Substitutions in a nanobody against a GyrI-like domain-containing protein

The target is a GyrI-like domain-containing protein from Chitinophagaceae: MQVKTMPPMTVLYYTTKTTFAGLEEIIGKVPQQLQNEANRLQLFISGPQYWFYFGADGKPDTEFTLEVALPVKGDVNQATGYQFKHLSPFKCVAATHEGGWDQLHLTYGKIIPWLFSQGMQMANDLECREMYVNVDFDEQENNLTEVLVGIK

The starting nanobody, numbered sequentially rather than by an antibody scheme, is: QVQLVESGGGPVEAGGSLRLSCAASGRISPDIILAWFRQAPGKEREFLSVLRWIDGETSIADSVKGRFTMSRDPAKITVYLQMNGLKPEDTAVYYCAAYYVITSDGGGGHKLYADWGQGTQVTVSS

Computed backbone of the complex, before any changes:
Amino acid sequence: MQVKTMPPMTVLYYTTKTTFAGLEEIIGKVPQQLQNEANRLQLFISGPQYWFYFGADGKPDTEFTLEVALPVKGDVNQATGYQFKHLSPFKCVAATHEGGWDQLHLTYGKIIPWLFSQGMQMANDLECREMYVNVDFDEQENNLTEVLVGIK
Amino acid sequence: QVQLVESGGGPVEAGGSLRLSCAASGRISPDIILAWFRQAPGKEREFLSVLRWIDGETSIADSVKGRFTMSRDPAKITVYLQMNGLKPEDTAVYYCAAYYVITSDGGGGHKLYADWGQGTQVTVSS
Repeated sequence: MQVKTMPPMTVLYYTTKTTFAGLEEIIGKVPQQLQNEANRLQLFISGPQYWFYFGADGKPDTEFTLEVALPVKGDVNQATGYQFKHLSPFKCVAATHEGGWDQLHLTYGKIIPWLFSQGMQMANDLECREMYVNVDFDEQENNLTEVLVGIK
Repeated sequence: QVQLVESGGGPVEAGGSLRLSCAASGRISPDIILAWFRQAPGKEREFLSVLRWIDGETSIADSVKGRFTMSRDPAKITVYLQMNGLKPEDTAVYYCAAYYVITSDGGGGHKLYADWGQGTQVTVSS
């Protein structure tokens, strides 16, 4: 576990309203489309992608806002079918998750009791971020995902 | 969504004891995290204790360590807060909270949720 403040960054991002049922199509397309667009715009890709979830309640048919965000540097005033935004610093507790993404909940189960034991409070909006540091589609045990739980 | 019902509050004399219960129901994963908080009038909500359901591991806030103990009943998704040596400053509404993660199908992305009970009043007379 590590307490840190993620630096501010600019992202090229896709946003949509979706349900859990709709996520499979997005997962199959948008990550690569963002990378292709950043390359077309001659932007420097400065880190792994993040997924942000807003308004989900855990039910499969509830509509929520999804953002898929790619950190970039360069000329962000260019025309694009995607969007740019600047993310403010993000105060969090971080831990690395090794292995398959179906097990990511176990890493949250380590972070949350730990942050309480340290006298911390979670952010009011319960913001979390997941950085896909290493992705291996053939050997999911080789995946590395950094889990970031927002704190006050 | 997880539904939480607290019980066991009420009036108690200083030096006395109470046991609070929190029954959890609904969509429960084995990895659910259950916690006790309290809020006195005009004060911020204060963390008291947390229990990780899958292995029963607990942590207690320093302010109540030695007086309060958290435990569980594995046969039903229920956690307890045993409160001993109660003082007038322990007067508050006591809340149970559940933290859990729902994984999207197809991998990637998790959403952290928190659900809260309605609270139970504890009033400690001097």

All structures and outcomes described here are model predictions, and none is an experimental measurement.

The first trial makes Y113K in the binder's CDR3, and the predicted verdict is greatly improved binding. The tyrosine lies against the target's A56, D57 and G58 and hydrogen-bonds to the backbone of A56 and G58, whereas the lysine only grazes target L126. Elsewhere, binder I102 gains contact with target D57, and binder H110 with target W101. The benefit may therefore come from letting the rest of CDR3 settle once the ring is gone. This variant becomes the running best.

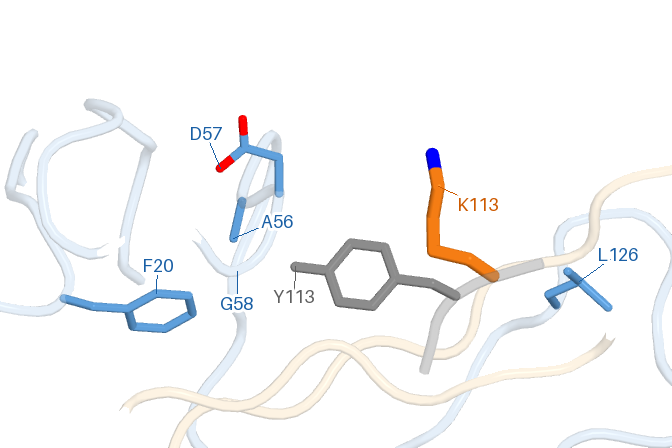
Y113K near target A56, D57, G58 and L126, with the old side chain in gray, the new one in orange and target residues in blue. These views use one predicted model apiece and draw its polar contacts as dashes; the description keeps to bonds found in a majority of the models.

The Y99E variant, also altered in CDR3, looks in the prediction like a far worse binder than the running best. Binder Y99 rests on target F116 and M122, and with glutamate there the complex cannot be placed reliably. A charged carboxylate is probably a poor replacement for a ring on this nonpolar patch. Y99 stays.

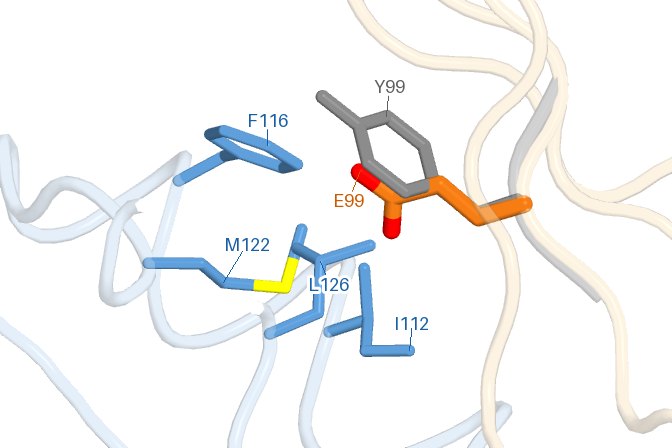
Y99E, laid onto the earlier design's pose, with target I112, F116, M122 and L126.

Assessed against the target, the CDR3 variant G108L+L112R is predicted to bind far less strongly than the running best. Beforehand, binder G108 only skims the target, while binder L112 nestles against target I112, L126 and C128. The variant has no dependable pose. Burying a charge among those nonpolar residues is a plausible cause, but this trial cannot separate the two substitutions. Neither is kept.

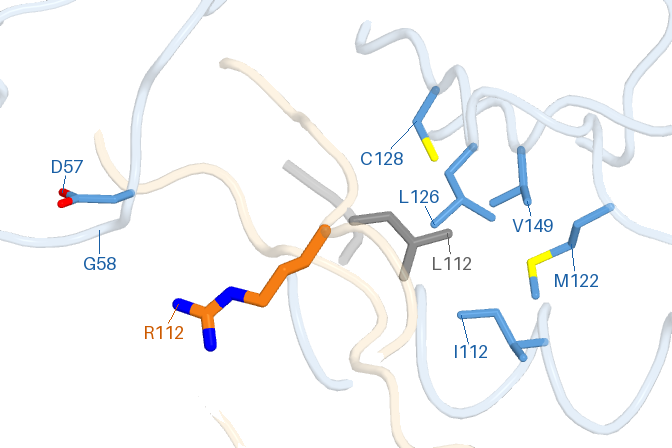
L112R, laid onto the earlier design's pose, with target I112, M122, L126 and C128.

The binder with G108Y is predicted to outbind the running best. Glycine has no side chain to offer, but the tyrosine reaches target L23, E24, I27, W101 and F137 and hydrogen-bonds to E24. Binder V101 also picks up target H105, while binder R52 and H110 lose their packing against target G109 and Y108, respectively. Filling a largely hydrophobic space seems to outweigh those losses, and G108Y is carried forward.

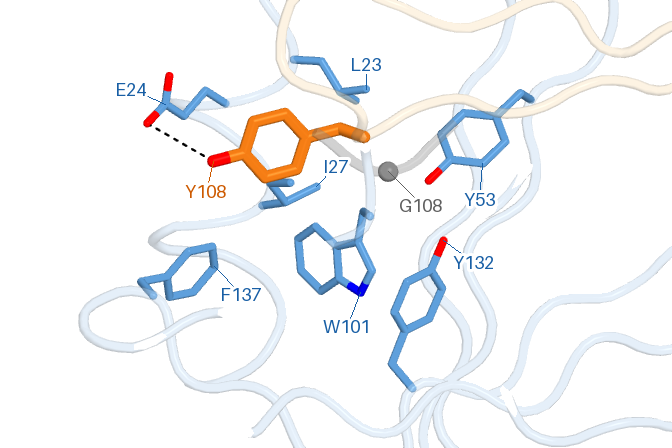
G108Y with target L23, E24, I27, W101 and F137.

K113Y, which restores the starting residue, is predicted to be unfavorable for binding. In place of the lysine's light touch on target L126, the tyrosine recovers its packing on the target's A56 to G58 loop and its backbone hydrogen bonds there. Binder I102, however, loses target D57. This suggests that the two binder residues compete for the loop, so extra hydrogen bonds need not mean a better interface. K113 stays.

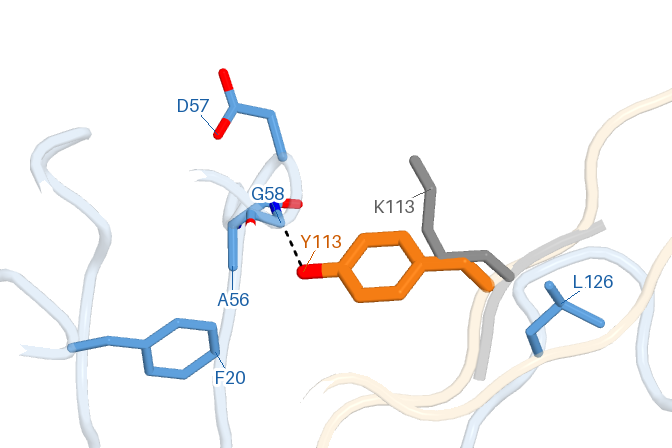
K113Y with target A56, D57, G58 and L126.

For H110E in CDR3, the computed verdict is sharply reduced binding. The histidine sits against target W101, L104 and E130 and hydrogen-bonds to the W101 backbone. The glutamate contacts target L104, Y108 and E130, but gives up W101 and brings its negative charge close to that of E130. Repulsion is a likely cause. The disturbance also spreads, with binder V101 losing target H105, binder I102 losing target G58, and binder Y108 losing its hydrogen bond to target E24. H110 is retained.

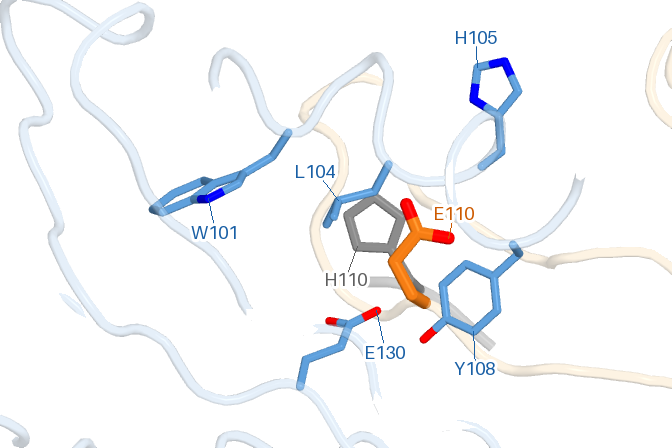
H110E with target W101, L104, Y108 and E130.

The CDR3 variant S104P+L112T looks, as modelled, like a much worse binder than the running best. The proline keeps the serine's contact with target F20 and adds target G58. The threonine keeps the leucine's contact with target C128, trades target I112 for target Y108, and hydrogen-bonds to the backbone of target L126. Binder I102 loses target G58, and binder Y108 its hydrogen bond to target E24. Either a stiffened loop or a smaller, more polar residue at binder position 112 could be responsible. Both substitutions are dropped.

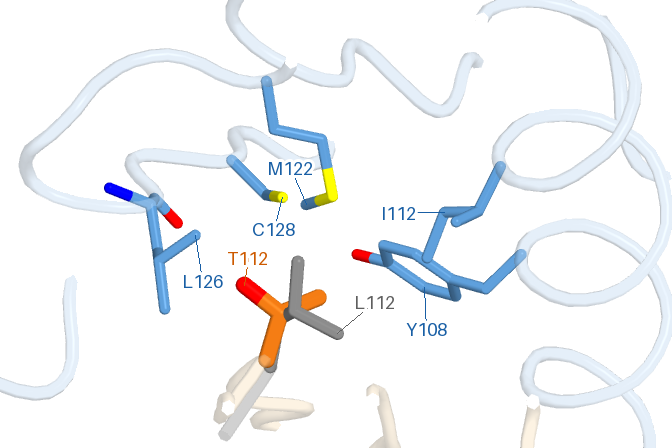
L112T with target Y108, I112, L126 and C128.

With Y108K in the binder, binding to the target is predicted to be weaker than for the running best. The lysine forms a salt bridge with target E24 and still meets target I27 and W101, but it lacks the tyrosine's contacts with target L23 and F137. Nonpolar coverage appears to be worth more here than a charge pair. The tyrosine stays.

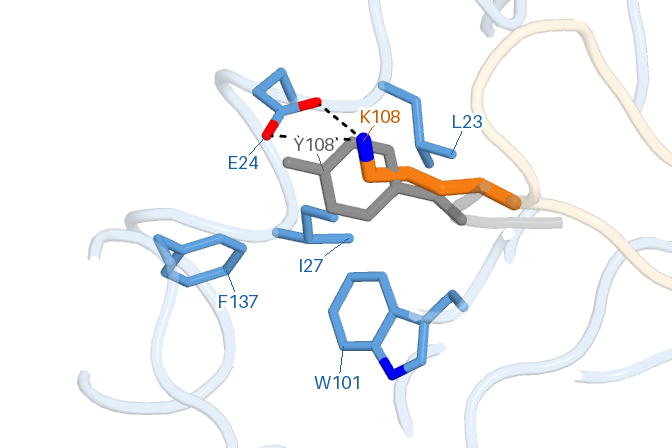
Binder Y108K with target L23, E24, I27, W101 and F137.

The binder with G109V+K111Q, both in CDR3, is expected to outbind the running best. The glycine and lysine make only glancing contact with the target. The valine fits against target F20, L23, Y53 and F64, a mostly aromatic cluster suited to a branched hydrophobic side chain. The glutamine lies along target Y53 and F54 and hydrogen-bonds to the backbone of target A56, a residue that binder I102 now also reaches. Either substitution or both may supply the gain, and they are carried forward together.

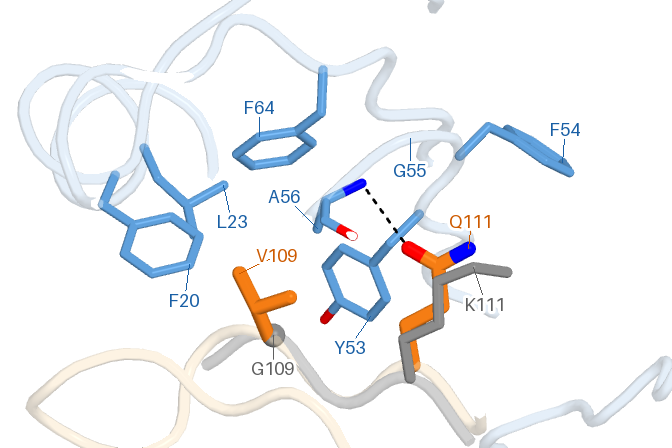
Binder G109V+K111Q with target F20, L23, Y53, F54, A56 and F64.

K113Y, tried on this new running best, is computed to be strongly unfavorable. The lysine brushes target A56 and L126, while the tyrosine finds no consistent contact and the binder's pose shifts. Binder D31 loses its hydrogen bond to target H105, binder I102 loses target A56, and binder V109 loses target L23. With binder I102 and Q111 both engaging A56, there may no longer be room for the ring. K113 is kept.

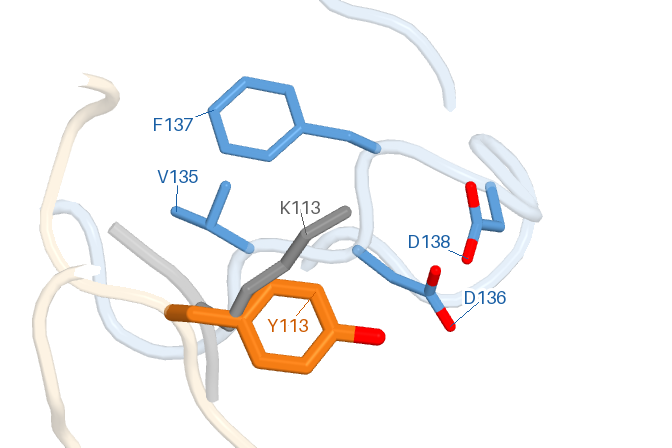
K113Y, with the old binder laid onto the new pose, and target V135, D136, F137 and D138.

The modelled verdict on S104R in CDR3 is reduced binding. Serine and arginine both contact target F20, so the longer side chain gains no new partner, and binder V109 loses target L23. The arginine may nudge the loop, though the contacts explain little beyond that. S104 stays.

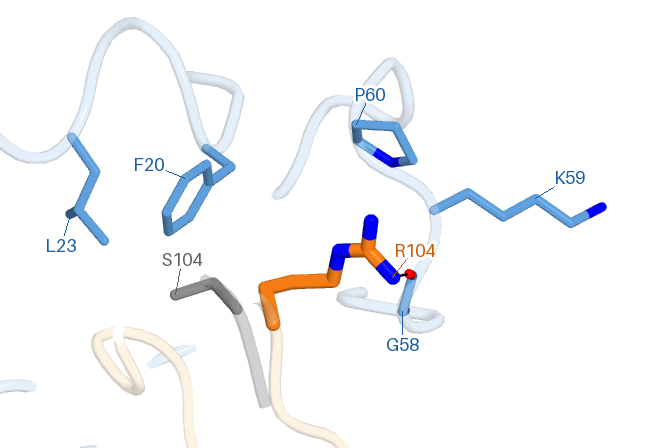
S104R with target F20, L23, G58, K59 and P60.

The I102V variant, changed in CDR3, looks in the prediction like neither a better nor a worse binder than the running best. Isoleucine covers target A56, D57 and G58, and the shorter valine keeps A56 and D57. The G58 contact seems dispensable when the others hold. The running best keeps I102.

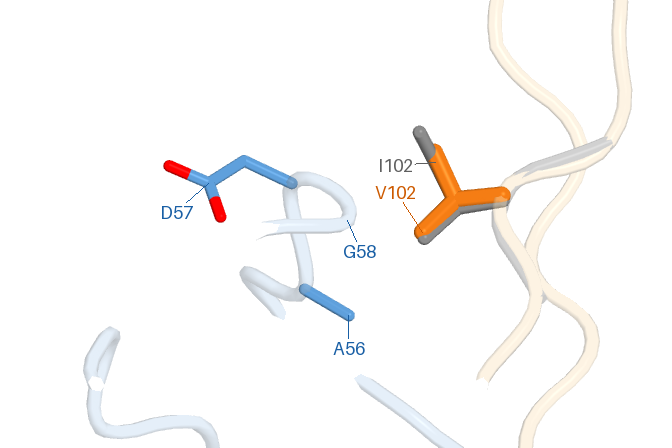
I102V with target A56, D57 and G58.

When I102R is assessed, the variant is predicted to bind far less strongly than the running best. Where isoleucine sits against the target's A56 to G58 loop, arginine yields no reliable arrangement of the complex, so there are no new contacts to interpret. Since valine is tolerated, the site probably suits a compact nonpolar residue over a long charged one, despite the nearby target D57. I102 stays.

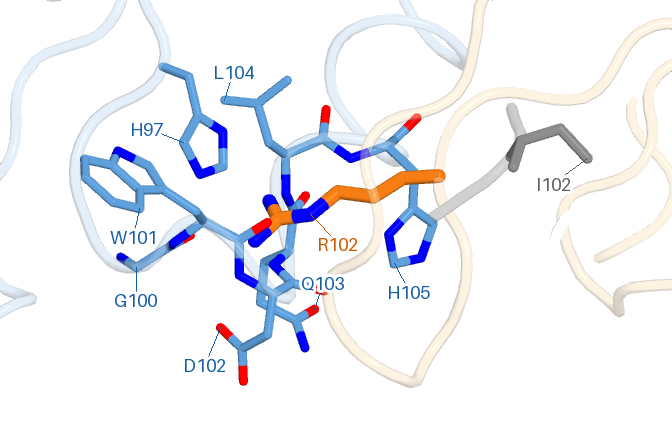
I102R, laid onto the earlier design's pose, with target H97, W101, D102, L104 and H105.

The binder with V109S is predicted to underperform the running best by a wide margin. Serine retains target F20 and Y53 but loses the valine's contacts with target L23 and F64. Binder H110 gains packing on target W101, yet binder I102 and Q111 both lose their hold on target A56. This single change suggests that the valine matters in its own right, both filling the hydrophobic cluster and steadying its neighbors. V109 is retained.

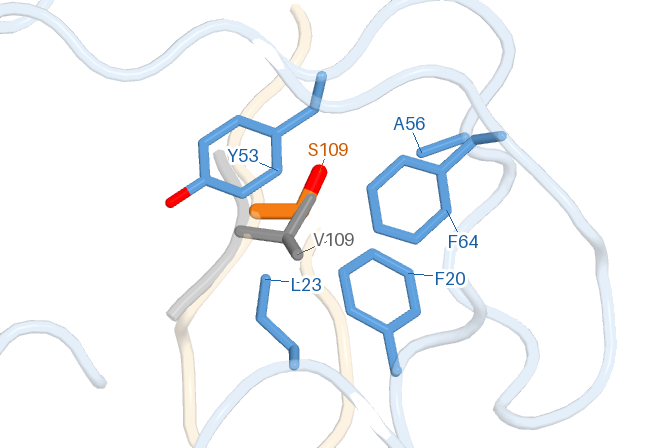
V109S with target F20, L23, Y53, A56 and F64.

Binder Y108L has essentially no predicted effect on binding. Leucine keeps the contacts with target L23, E24 and W101, as well as the hydrogen bond that the backbone at this position now makes to target Y53. It gives up target I27 and the hydrogen bond to E24, and binder V109 loses target L23. Hydrophobic bulk thus appears to count for more than the tyrosine's hydroxyl. The running best keeps the tyrosine.

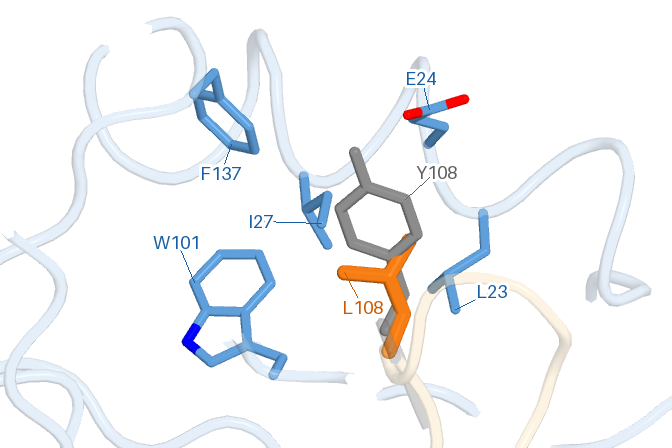
Binder Y108L with target L23, E24, I27, W101 and F137.

For R52S in CDR2, the predicted verdict is roughly unchanged binding. The arginine hydrogen-bonds to the backbone of target G109, whereas the serine only skims target G109 and P113. Binder D31 also loses its hydrogen bond to target H105. Neither bond seems to contribute much, perhaps because water can satisfy the same groups. R52 stays.

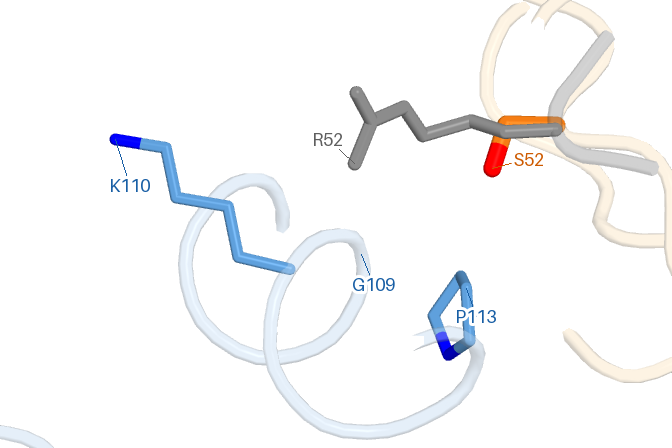
R52S with target G109, K110 and P113.

The best design overall carries G108Y+G109V+K111Q+Y113K and is predicted, with a confidently modelled interface, to bind far better than the starting nanobody: QVQLVESGGGPVEAGGSLRLSCAASGRISPDIILAWFRQAPGKEREFLSVLRWIDGETSIADSVKGRFTMSRDPAKITVYLQMNGLKPEDTAVYYCAAYYVITSDGGYVHQLKADWGQGTQVTVSS

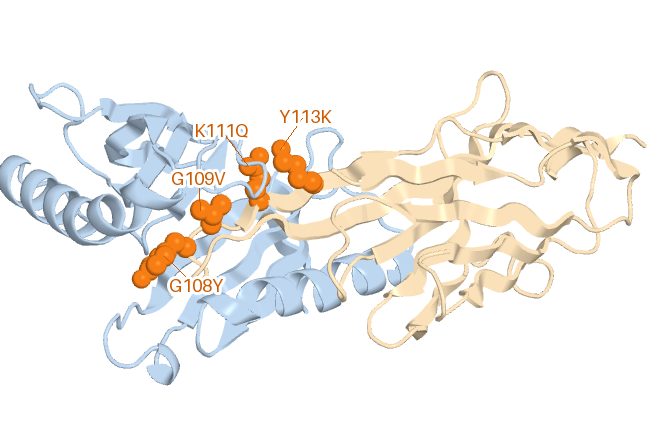
The whole final complex, with the target in pale blue, the binder in pale orange and the side chains of G108Y+G109V+K111Q+Y113K as orange spheres.

Against this target, the predictions favor a CDR3 that covers nonpolar surface without crowding itself. Binder position 108 does best with a large hydrophobic residue, tyrosine or leucine, against target L23 and W101. Binder position 109 favors valine among target F20, L23, Y53 and F64, and position 102 takes isoleucine or valine at the target's A56 loop. Binder Q111 fits beside that loop, though its own contribution is not isolated. The predictions also favor keeping binder Y99 on target F116 and M122, binder H110 beside target E130 and, less certainly, binder L112 on target I112 and C128. Binder I33, F37, F47 and V50 cover the target helix bearing P113 and F116 but are untested, while binder R52 appears replaceable.

The substitutions to avoid in the binder are tyrosine at 113, glutamate at 99 or 110, arginine at 102 or 104, lysine at 108 and serine at 109. Across these predictions, a new salt bridge or hydrogen bond does not make up for lost packing.